Designing a minibinder against a Klebsiella transposase

How does a small protein hold a surface crowded with positive charge? On this transposase from Klebsiella (the chain shown may be one domain of it), Lys2, Lys7, Arg59, Arg60 and Arg61 lie among greasier residues such as Cys57, Met64 and Leu67. A binder needs acids for the charges, apolar cover for the rest, and hydrogen bonds between. The structures here are computed, and so is the direction of every binding change; no measurement has confirmed either.

Target sequence: MKHNDFKRLVMQEMANGAVRFKVVCIDKEISLCWTNAQGFLCNSILYTVKRSRMSQCERRRLQMYRLWLKNEIP

Starting binder, 86 residues, the first parent sequence: GSLSRSERERLIIEALDDADDAFRNGPPPPFSREEMLESSRRDLARLRAGELSEDEIEELAGGPDPDVREEAAAFLQEIIDNLESQ

Computed backbone of the complex, before any changes:
């Protein structure tokens, strides 16, 4: 997913009443998770880790997603 | 939701156990603000100078893309802008 598409997704879901945004890494999938206005857990895959361990660049990407959410969503 | 039951359970467990992932896998420490700025500024300079391999550019862009250099530059610039605005 492109970085601008990630930002648009977050902003669109916020405008639709989504809350509790979090970025997690599960089974080599970095995913954005949120609770929609109906109370359901939703997710979208942001990035798939290429190898068994994250590279330094992939770690930086995960940290950037989390920093951006922290700055844009109280 | 569009999630399967096992996907939901996995996401819930991961969200609740972020510190546990650190415990089981020996997590890499988070980068400091200065480390993220320095590495991102260096990579952006190398990208502009044509010093990065295609694999490195693709990794910075988050995957293959017709505009992979623009995506890599945008990603690095976003890190720099986010951290400098603090």
């Amino acid at each position: 997913m492109k970085h601008n598409d990630f930002k648009r997704l977050v902003m669109q879901e916020m405008a639709n009443g989504a809350v509790r945004f979090k970025v997690v890494c599960i089974d080599k999938e970095i995913s954005l998770c949120w609770t929609n206005a109906q109370g359901f857990l939703c997710n979208s895959i942001l990035y798939t880790v290429k190898r068994s361990r994250m590279s330094q660049c992939e770690r930086r990407r995960l940290q950037m997603y989390r920093l951006w959410l922290k700055n844009e969503i109280p | 939701g569009s999630l399967s039951r096992s996907e939901r359970e996995r996401l819930i467990i991961e969200a609740l156990d972020d510190a546990d992932d650190a415990f089981r896998n020996g997590p890499p420490p988070p980068f400091s603000r200065e480390e993220m700025l320095e590495s991102s500024r260096r990579d952006l300079a190398r990208l502009r100078a044509g010093e990065l391999s295609e694999d490195e550019i693709e990794e910075l862009a988050g995957g293959p893309d017709p505009d992979v250099r623009e995506e890599a530059a945008a990603f690095l610039q976003e890190i720099i802008d986010n951290l400098e605005s603090q």

Q: Put isoleucine in place of Glu14 and tyrosine in place of Glu59. Glu14, in helix 1, has no steady contact. Glu59, in helix 3, hydrogen-bonds target Ser55 and packs against Cys57, though near the like-charged Glu58. Does this variant bind the target more tightly than the parent sequence does?

A: No, much less tightly, by prediction. No trustworthy pose emerges, so there are no new contacts to read. Losing the acid at 59 may matter, but the two replacements come together. The parent sequence stands.

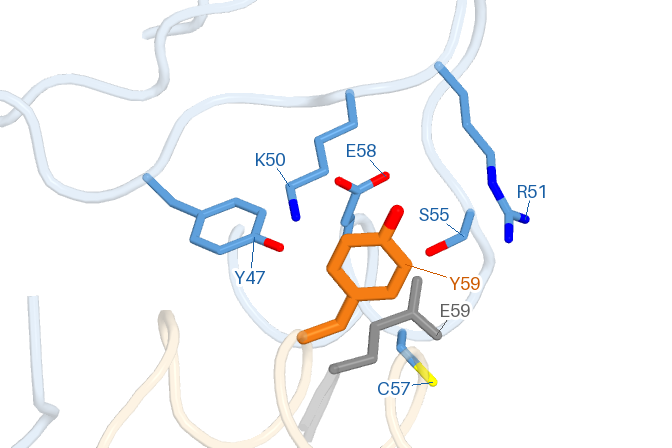
Tyrosine in place of Glu59, with the old side chain in gray, the new one in orange and target residues including Ser55, Cys57 and Glu58 in blue. The close-ups each come from a single predicted structure, whose polar contacts are dashed; some don't hold up in repeat predictions, and the text doesn't count them.

Q: Report the expected binding outcome of methionine in place of Arg10, leucine in place of Pro30 and serine in place of Phe31. Arg10 (helix 1) touches nothing steadily and Pro30 (loop) only grazes target Gln63. Phe31, next to it, covers Gln56, Arg59, Arg60 and Gln63, and its backbone hydrogen-bonds Gln63.

A: Likely much impaired relative to the parent sequence, which is kept. The pose shifts: Met10 packs on target Arg20, Cys33 and Leu41, and Leu30's backbone bonds to Gln63, but Ser31 holds nothing steadily. A small polar serine probably cannot replace phenylalanine's cover, though three replacements share the result.

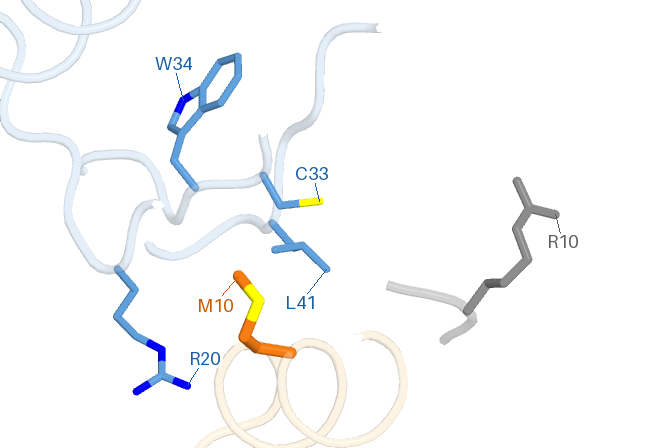
Methionine in place of Arg10, near target Arg20, Cys33, Trp34 and Leu41, with the old binder laid onto the new pose.

Q: If it isn't too much trouble, could you let me know whether glutamine in place of Glu9, leucine in place of Phe31 and glycine in place of Asn82 are likely to hurt the interaction? Glu9 (helix 1) has no steady contact; Phe31 is as before; Asn82 (helix 4) packs on target Met64 and hydrogen-bonds Asn71.

A: No, together they should actually help. Gln9's side chain hydrogen-bonds the backbone of target Gly39. Leu31 still packs on Gln56, Arg59 and Arg60 and keeps its backbone bond to Gln63, while Gly82 bonds to Asn71 through its backbone. Leucine is apolar like phenylalanine, which may be why the loop holds. The contacts do not show which replacement helps. All three enter the parent sequence.

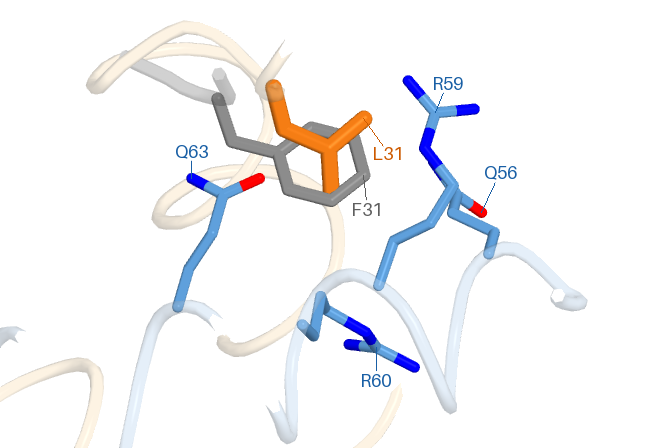
Leucine in place of Phe31, beside target Gln56, Arg59, Arg60 and Gln63.

Q: Say we engineer glutamine in place of Pro28 into the binder. This loop residue packs on target Met54 and Arg59. Gain, loss, or no real change in binding?

A: A predicted gain. Gln28 keeps both contacts, adds packing on Arg53, and its side chain hydrogen-bonds the backbone of Met54. Proline's side chain cannot form such a bond, which likely explains the improvement. Gln28 joins the parent sequence.

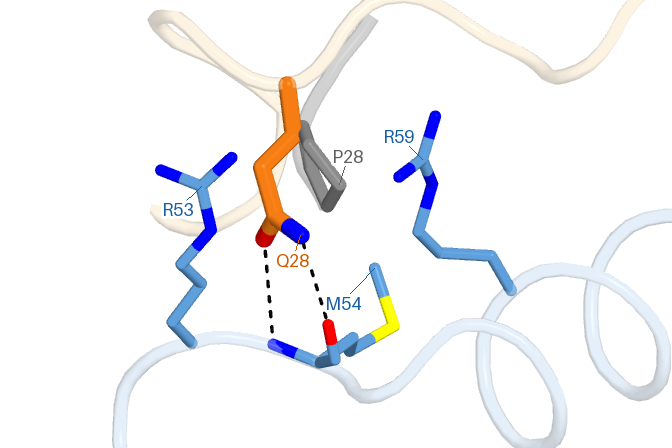
Glutamine in place of Pro28, beside target Arg53, Met54 and Arg59.

Q: Tell me what threonine in place of Ser40 does to affinity for the target. Ser40, in helix 2, hydrogen-bonds target Arg60.

A: It lowers it, and the predicted drop is large. Thr40 barely reaches Arg60. Ser39 now hydrogen-bonds that arginine, but Leu60 and Phe75 both lose their packing on Cys57. Threonine keeps the hydroxyl, so its extra bulk is the likelier problem. Ser40 stays.

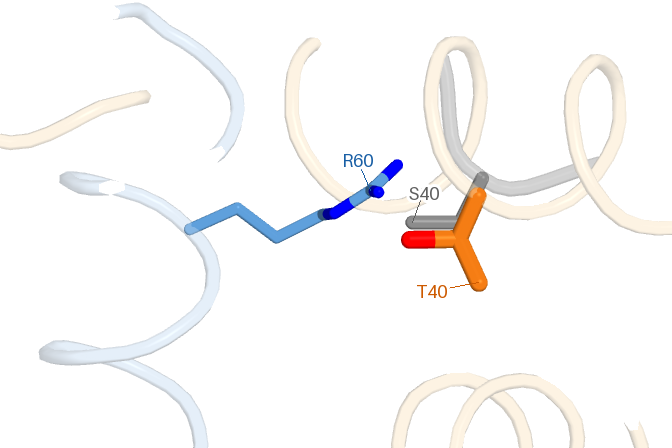
Threonine in place of Ser40, beside target Arg60.

Q: Identify the impact of glutamate in place of Arg5, phenylalanine in place of Asn25 and leucine in place of Gln86 on the binding strength of this binder. Arg5 and Asn25, both in helix 1, have no steady contact; Gln86, at the chain's end, packs on target Leu67.

A: Binding strength is predicted to decrease. Glu5 and Leu86 find no steady partner, and Phe25 only skims Arg59, Leu62 and Gln63. Asp21 gains a salt bridge with target Arg66, but Gln28 loses its bond to Met54's backbone. The lost contacts fit the decline without showing which replacement causes it. None is kept.

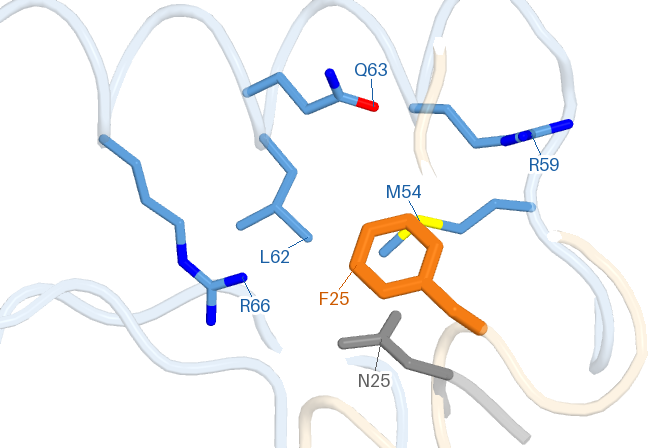
Phenylalanine in place of Asn25, near target Met54, Arg59, Leu62, Gln63 and Arg66.

Q: Take lysine in place of Leu16, leucine in place of Gln28 and proline in place of Asp65. Leu16 (helix 1) packs on target Leu41; Gln28 has the contacts it gained above; Asp65 (loop) forms a salt bridge with Lys2. Does the variant bind more tightly than the parent sequence?

A: No, far less tightly, by prediction. Lys16 offers a backbone bond to target Lys22, Leu28 packs only on Arg59, and Pro65 barely meets Lys2. Leucine's side chain cannot hydrogen-bond and proline's has no charge, a plausible shared cause. The parent sequence is unchanged.

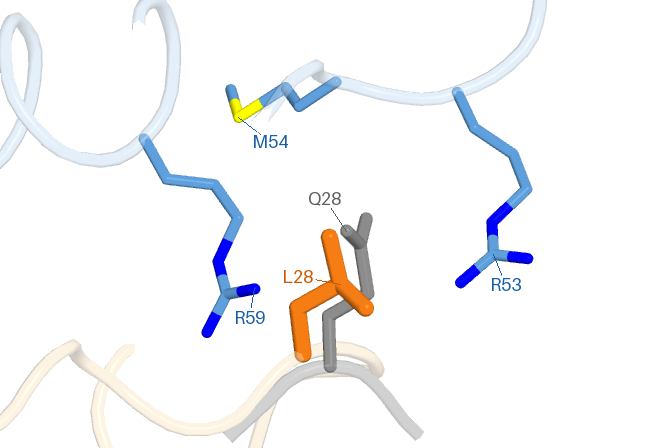
Leucine in place of Gln28, beside target Arg53, Met54 and Arg59.

Q: Report the expected binding outcome of valine in place of Ala61, a helix 3 residue that only brushes target Arg61.

A: Likely much impaired relative to the parent sequence. Val61 does pack on Lys2, but Glu59 trades its hydrogen bond with Ser55 for a salt bridge with Lys50, and Ser40 loses its bond to Arg60. The added bulk probably disturbs these neighbors. Ala61 stays.

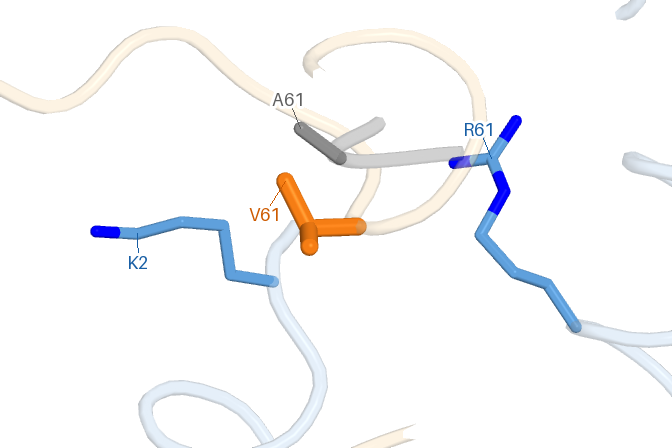
Valine in place of Ala61, near target Lys2 and Arg61.

Q: Could you let me know, if it isn't too much trouble, whether tyrosine in place of Phe23, isoleucine in place of Ala61 and proline in place of Leu76 are likely to hurt the interaction? Phe23 (helix 1) has no steady contact; Ala61 and Leu76 (helix 4) barely touch target Arg61 and Arg60 respectively.

A: Yes, they likely hurt it badly. The pose shifts. Tyr23 finds nothing steady, Ile61 grazes Ser55 and Cys57, and Pro76 packs on Cys57, while Gln28 loses Arg53 and its bond to Met54. Proline often disrupts helices, so it is one suspect among three. All are dropped.

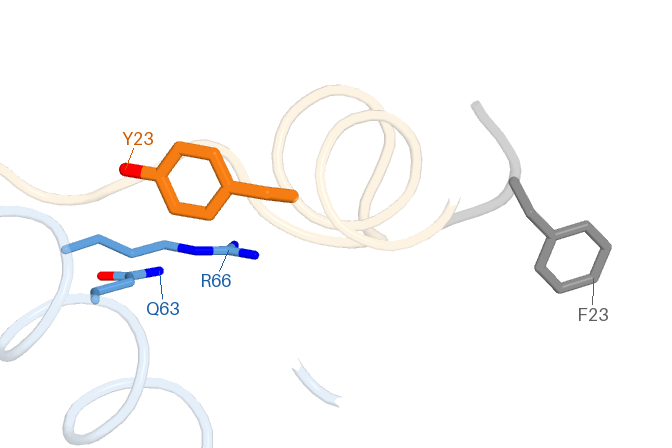
Tyrosine in place of Phe23, near target Gln63 and Arg66, with the old binder laid onto the new pose.

Q: Say we engineer glutamine in place of Arg5 and aspartate in place of Glu59 into the binder. Arg5 touches nothing steadily; Glu59 hydrogen-bonds target Ser55, packs on Cys57 and bonds to Arg61 through its backbone. Gain, loss, or no real change?

A: A large predicted loss. Gln5 is still without a partner. Asp59 keeps the backbone bond and forms a salt bridge with Lys50, but gives up Ser55 and Cys57. The charge is the same, so the shorter side chain may be at fault, though the replacements are paired. Neither is kept.

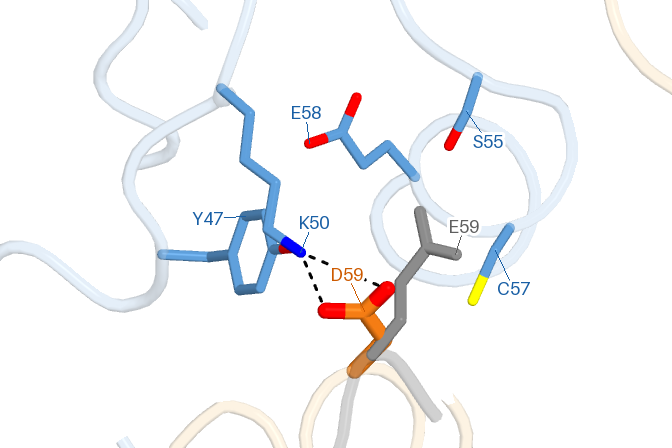
Aspartate in place of Glu59, near target Tyr47, Lys50, Ser55, Cys57 and Glu58.

Q: Tell me what phenylalanine in place of Leu60 and serine in place of Phe75 do to affinity. Leu60 (helix 3) packs on target Cys57 and its backbone bonds to Arg61. Phe75 (helix 4) packs on Cys57, Arg60, Arg61 and Met64.

A: Together they lower it greatly, by prediction. The pose shifts. Phe60 packs on Gln56 and Cys57, with backbone bonds to Ser55 and Cys57, but Ser75 keeps only a hydrogen bond to Arg61. Small, polar serine probably gives too little apolar cover, yet Phe60 may contribute to the loss. Both are discarded.

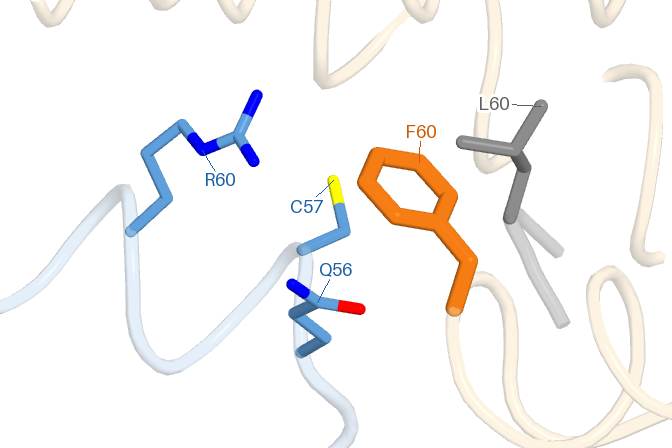
Phenylalanine in place of Leu60, near target Gln56, Cys57 and Arg60, with the old binder laid onto the new pose.

Q: Identify the impact on binding strength of tryptophan in place of Arg24, a helix 1 residue with no steady contact.

A: Binding strength is predicted to be essentially unaffected. Trp24 merely grazes target Cys25, while Asp21 gains a salt bridge with Arg66 and Ser39 a hydrogen bond to Gln56. The side chain seems to sit too far out to matter much. The parent sequence keeps Arg24.

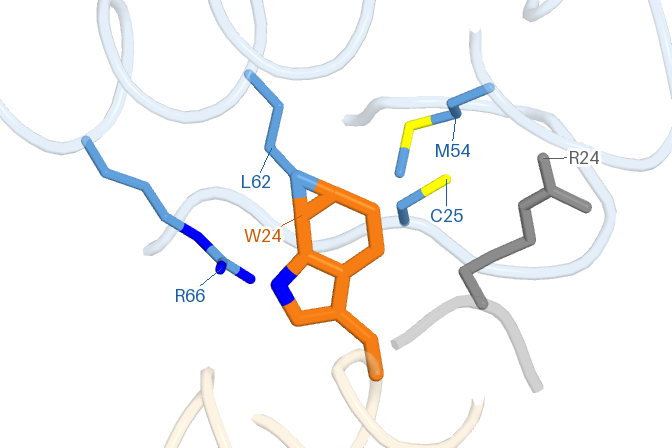
Tryptophan in place of Arg24, near target Cys25, Met54, Leu62 and Arg66, with the old binder laid onto the new pose.

Q: Now alanine in place of Leu60, alone. The leucine packs on target Cys57, and its backbone bonds to Arg61. Does this variant bind more tightly than the parent sequence?

A: No, much less tightly, by prediction. Ala60 loses Cys57, and its backbone bonds to Arg60 instead. The pose shifts, Ser40 loses its bond to Arg60, and Phe75 leaves Cys57. Alanine is probably too small to fill leucine's place. Leu60 stays.

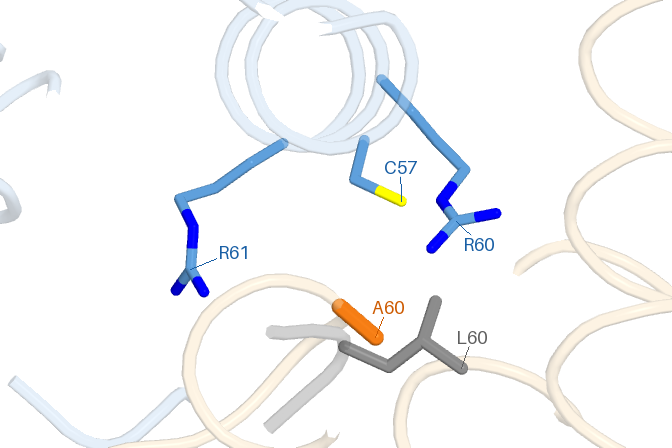
Alanine in place of Leu60, near target Cys57, Arg60 and Arg61.

Q: Report the expected binding outcome of isoleucine in place of Asn25 and threonine in place of Leu31. Asn25 has no steady contact; Leu31 packs on target Gln56, Arg59 and Arg60 and holds Gln63 through its backbone.

A: Likely much impaired relative to the parent sequence, which stands. The prediction settles on no reliable pose, so the contacts cannot explain the result. Threonine's smaller, more polar side chain may cover the arginines poorly, but Ile25 cannot be cleared.

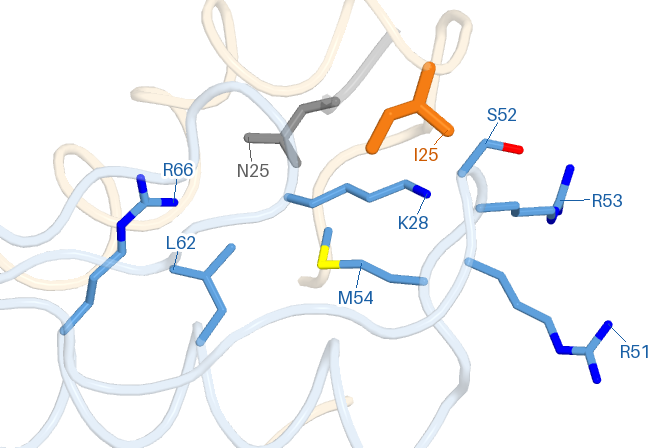
Isoleucine in place of Asn25, near target residues including Arg53, Met54, Leu62 and Arg66, with the variant laid onto the earlier design's pose.

Q: Would serine in place of Gln9, tryptophan in place of Gln28 and tyrosine in place of Glu71 be likely to hurt the interaction, if it isn't too much trouble to say? Gln9 now packs on target Leu41 and hydrogen-bonds its backbone; Gln28 holds Arg53, Met54 and Arg59; Glu71 (helix 4) packs on Lys2.

A: Yes, they likely hurt it severely. Ser9 barely touches Leu41, Trp28 keeps only Arg53, and Tyr71 has no steady contact. Phe75, Glu78 and Ile79 each lose some packing too. Tyrosine lacks glutamate's charge, which may weaken the hold near Lys2, but the blame is shared. All three are rejected.

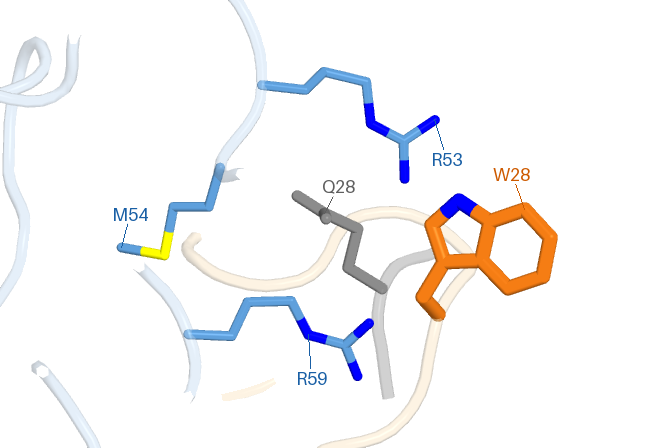
Tryptophan in place of Gln28, beside target Arg53, Met54 and Arg59.

Q: Say we engineer only tyrosine in place of Glu59 into the current parent sequence. The glutamate holds target Ser55, Cys57 and, through its backbone, Arg61. Gain, loss, or no real change?

A: A large predicted loss, this time with no second replacement to share it. Again no dependable pose forms. Tyrosine is bulkier and uncharged, and either difference could be responsible. Glu59 stays.

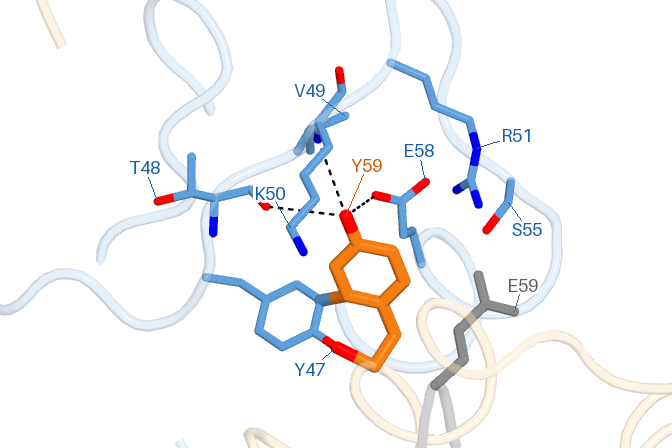
Tyrosine in place of Glu59, now alone, near target residues including Tyr47, Lys50, Ser55 and Glu58.

Q: Tell me what glutamate in place of Asp43 does to affinity. Asp43, in helix 2, forms a salt bridge with target Arg60.

A: It lowers it greatly, by prediction, and no reliable pose remains to show why. The charge is unchanged, so the longer side chain is the natural suspect. Asp43 stays.

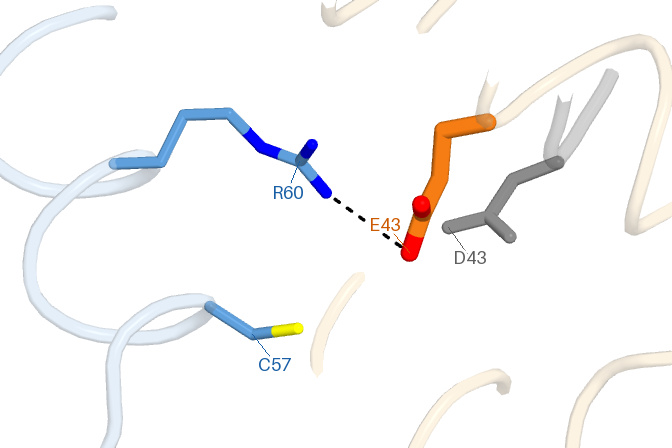
Glutamate in place of Asp43, near target Cys57 and Arg60.

Q: Identify the impact of glutamine in place of Phe23 and tyrosine in place of Asp65 on binding strength. Phe23 has no steady contact; Asp65 forms a salt bridge with target Lys2.

A: Binding strength is predicted to increase. Gln23 still touches nothing steadily. Tyr65 packs on Lys2 and its side chain hydrogen-bonds the backbone of Met1, while the binder's Asp67 takes up a salt bridge with Lys2. Charge pairing thus survives beside a new aromatic contact, a likely reason, though Gln23's share is untested. Both enter the parent sequence.

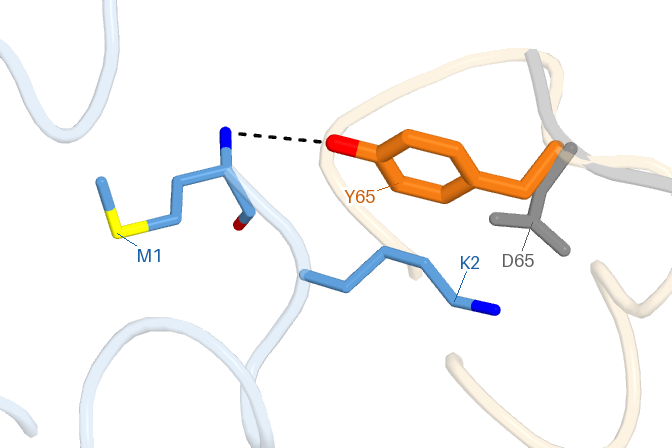
Tyrosine in place of Asp65, beside target Met1 and Lys2.

Q: Last, threonine in place of Gln23, which has no steady contact. Does this variant bind more tightly than the parent sequence?

A: No, about as tightly, by prediction. Thr23 only grazes target Cys25 and Ile26, and Asn25 gains a hydrogen bond to Arg66. Such marginal contact fits the lack of change. Gln23 is retained.

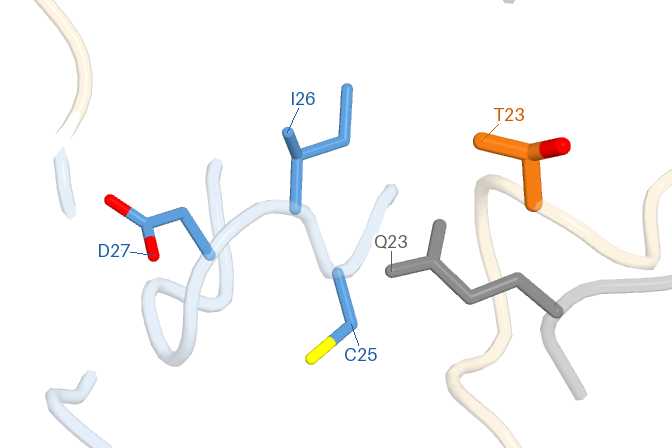
Threonine in place of Gln23, near target Cys25, Ile26 and Asp27.

The best design overall is therefore the parent sequence that carries Gln9, Gln23, Gln28, Leu31, Tyr65 and Gly82. It is predicted to bind far better than the starting binder, through a confidently modelled interface.

Final binder: GSLSRSERQRLIIEALDDADDAQRNGPQPPLSREEMLESSRRDLARLRAGELSEDEIEELAGGPYPDVREEAAAFLQEIIDGLESQ

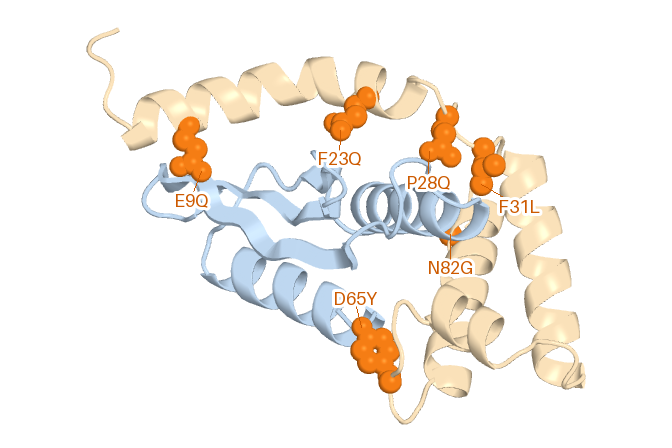
The whole final complex, with the target in pale blue, the binder in pale orange and the side chains that differ from the start as orange spheres.

What does this target want from a binder? The predictions favor acids matched to its basic residues: Asp43 for Arg60, Asp67 for Lys2, and Glu78 for Lys7. Length matters as well as charge, since glutamate at 43 fares badly alone. Glu59 suits the spot by Ser55 and Cys57; tyrosine fails there alone, and aspartate fails in a pair.

Apolar cover belongs at 60, where leucine is favored and alanine alone is too little, and at 31, where leucine serves well and the variants with serine or threonine lose. Phe75 covers Cys57, Arg60, Arg61 and Met64; serine there was tried only alongside another replacement. At 28, glutamine is favored for its bond to Met54's backbone. At 65, tyrosine looks good, though it arrived with Gln23.

Avoid added bulk at Ser40 and Ala61, where one small enlargement is predicted to cost a great deal. Positions 23 and 24, at the edge, appear tolerant, so replacements there promise little.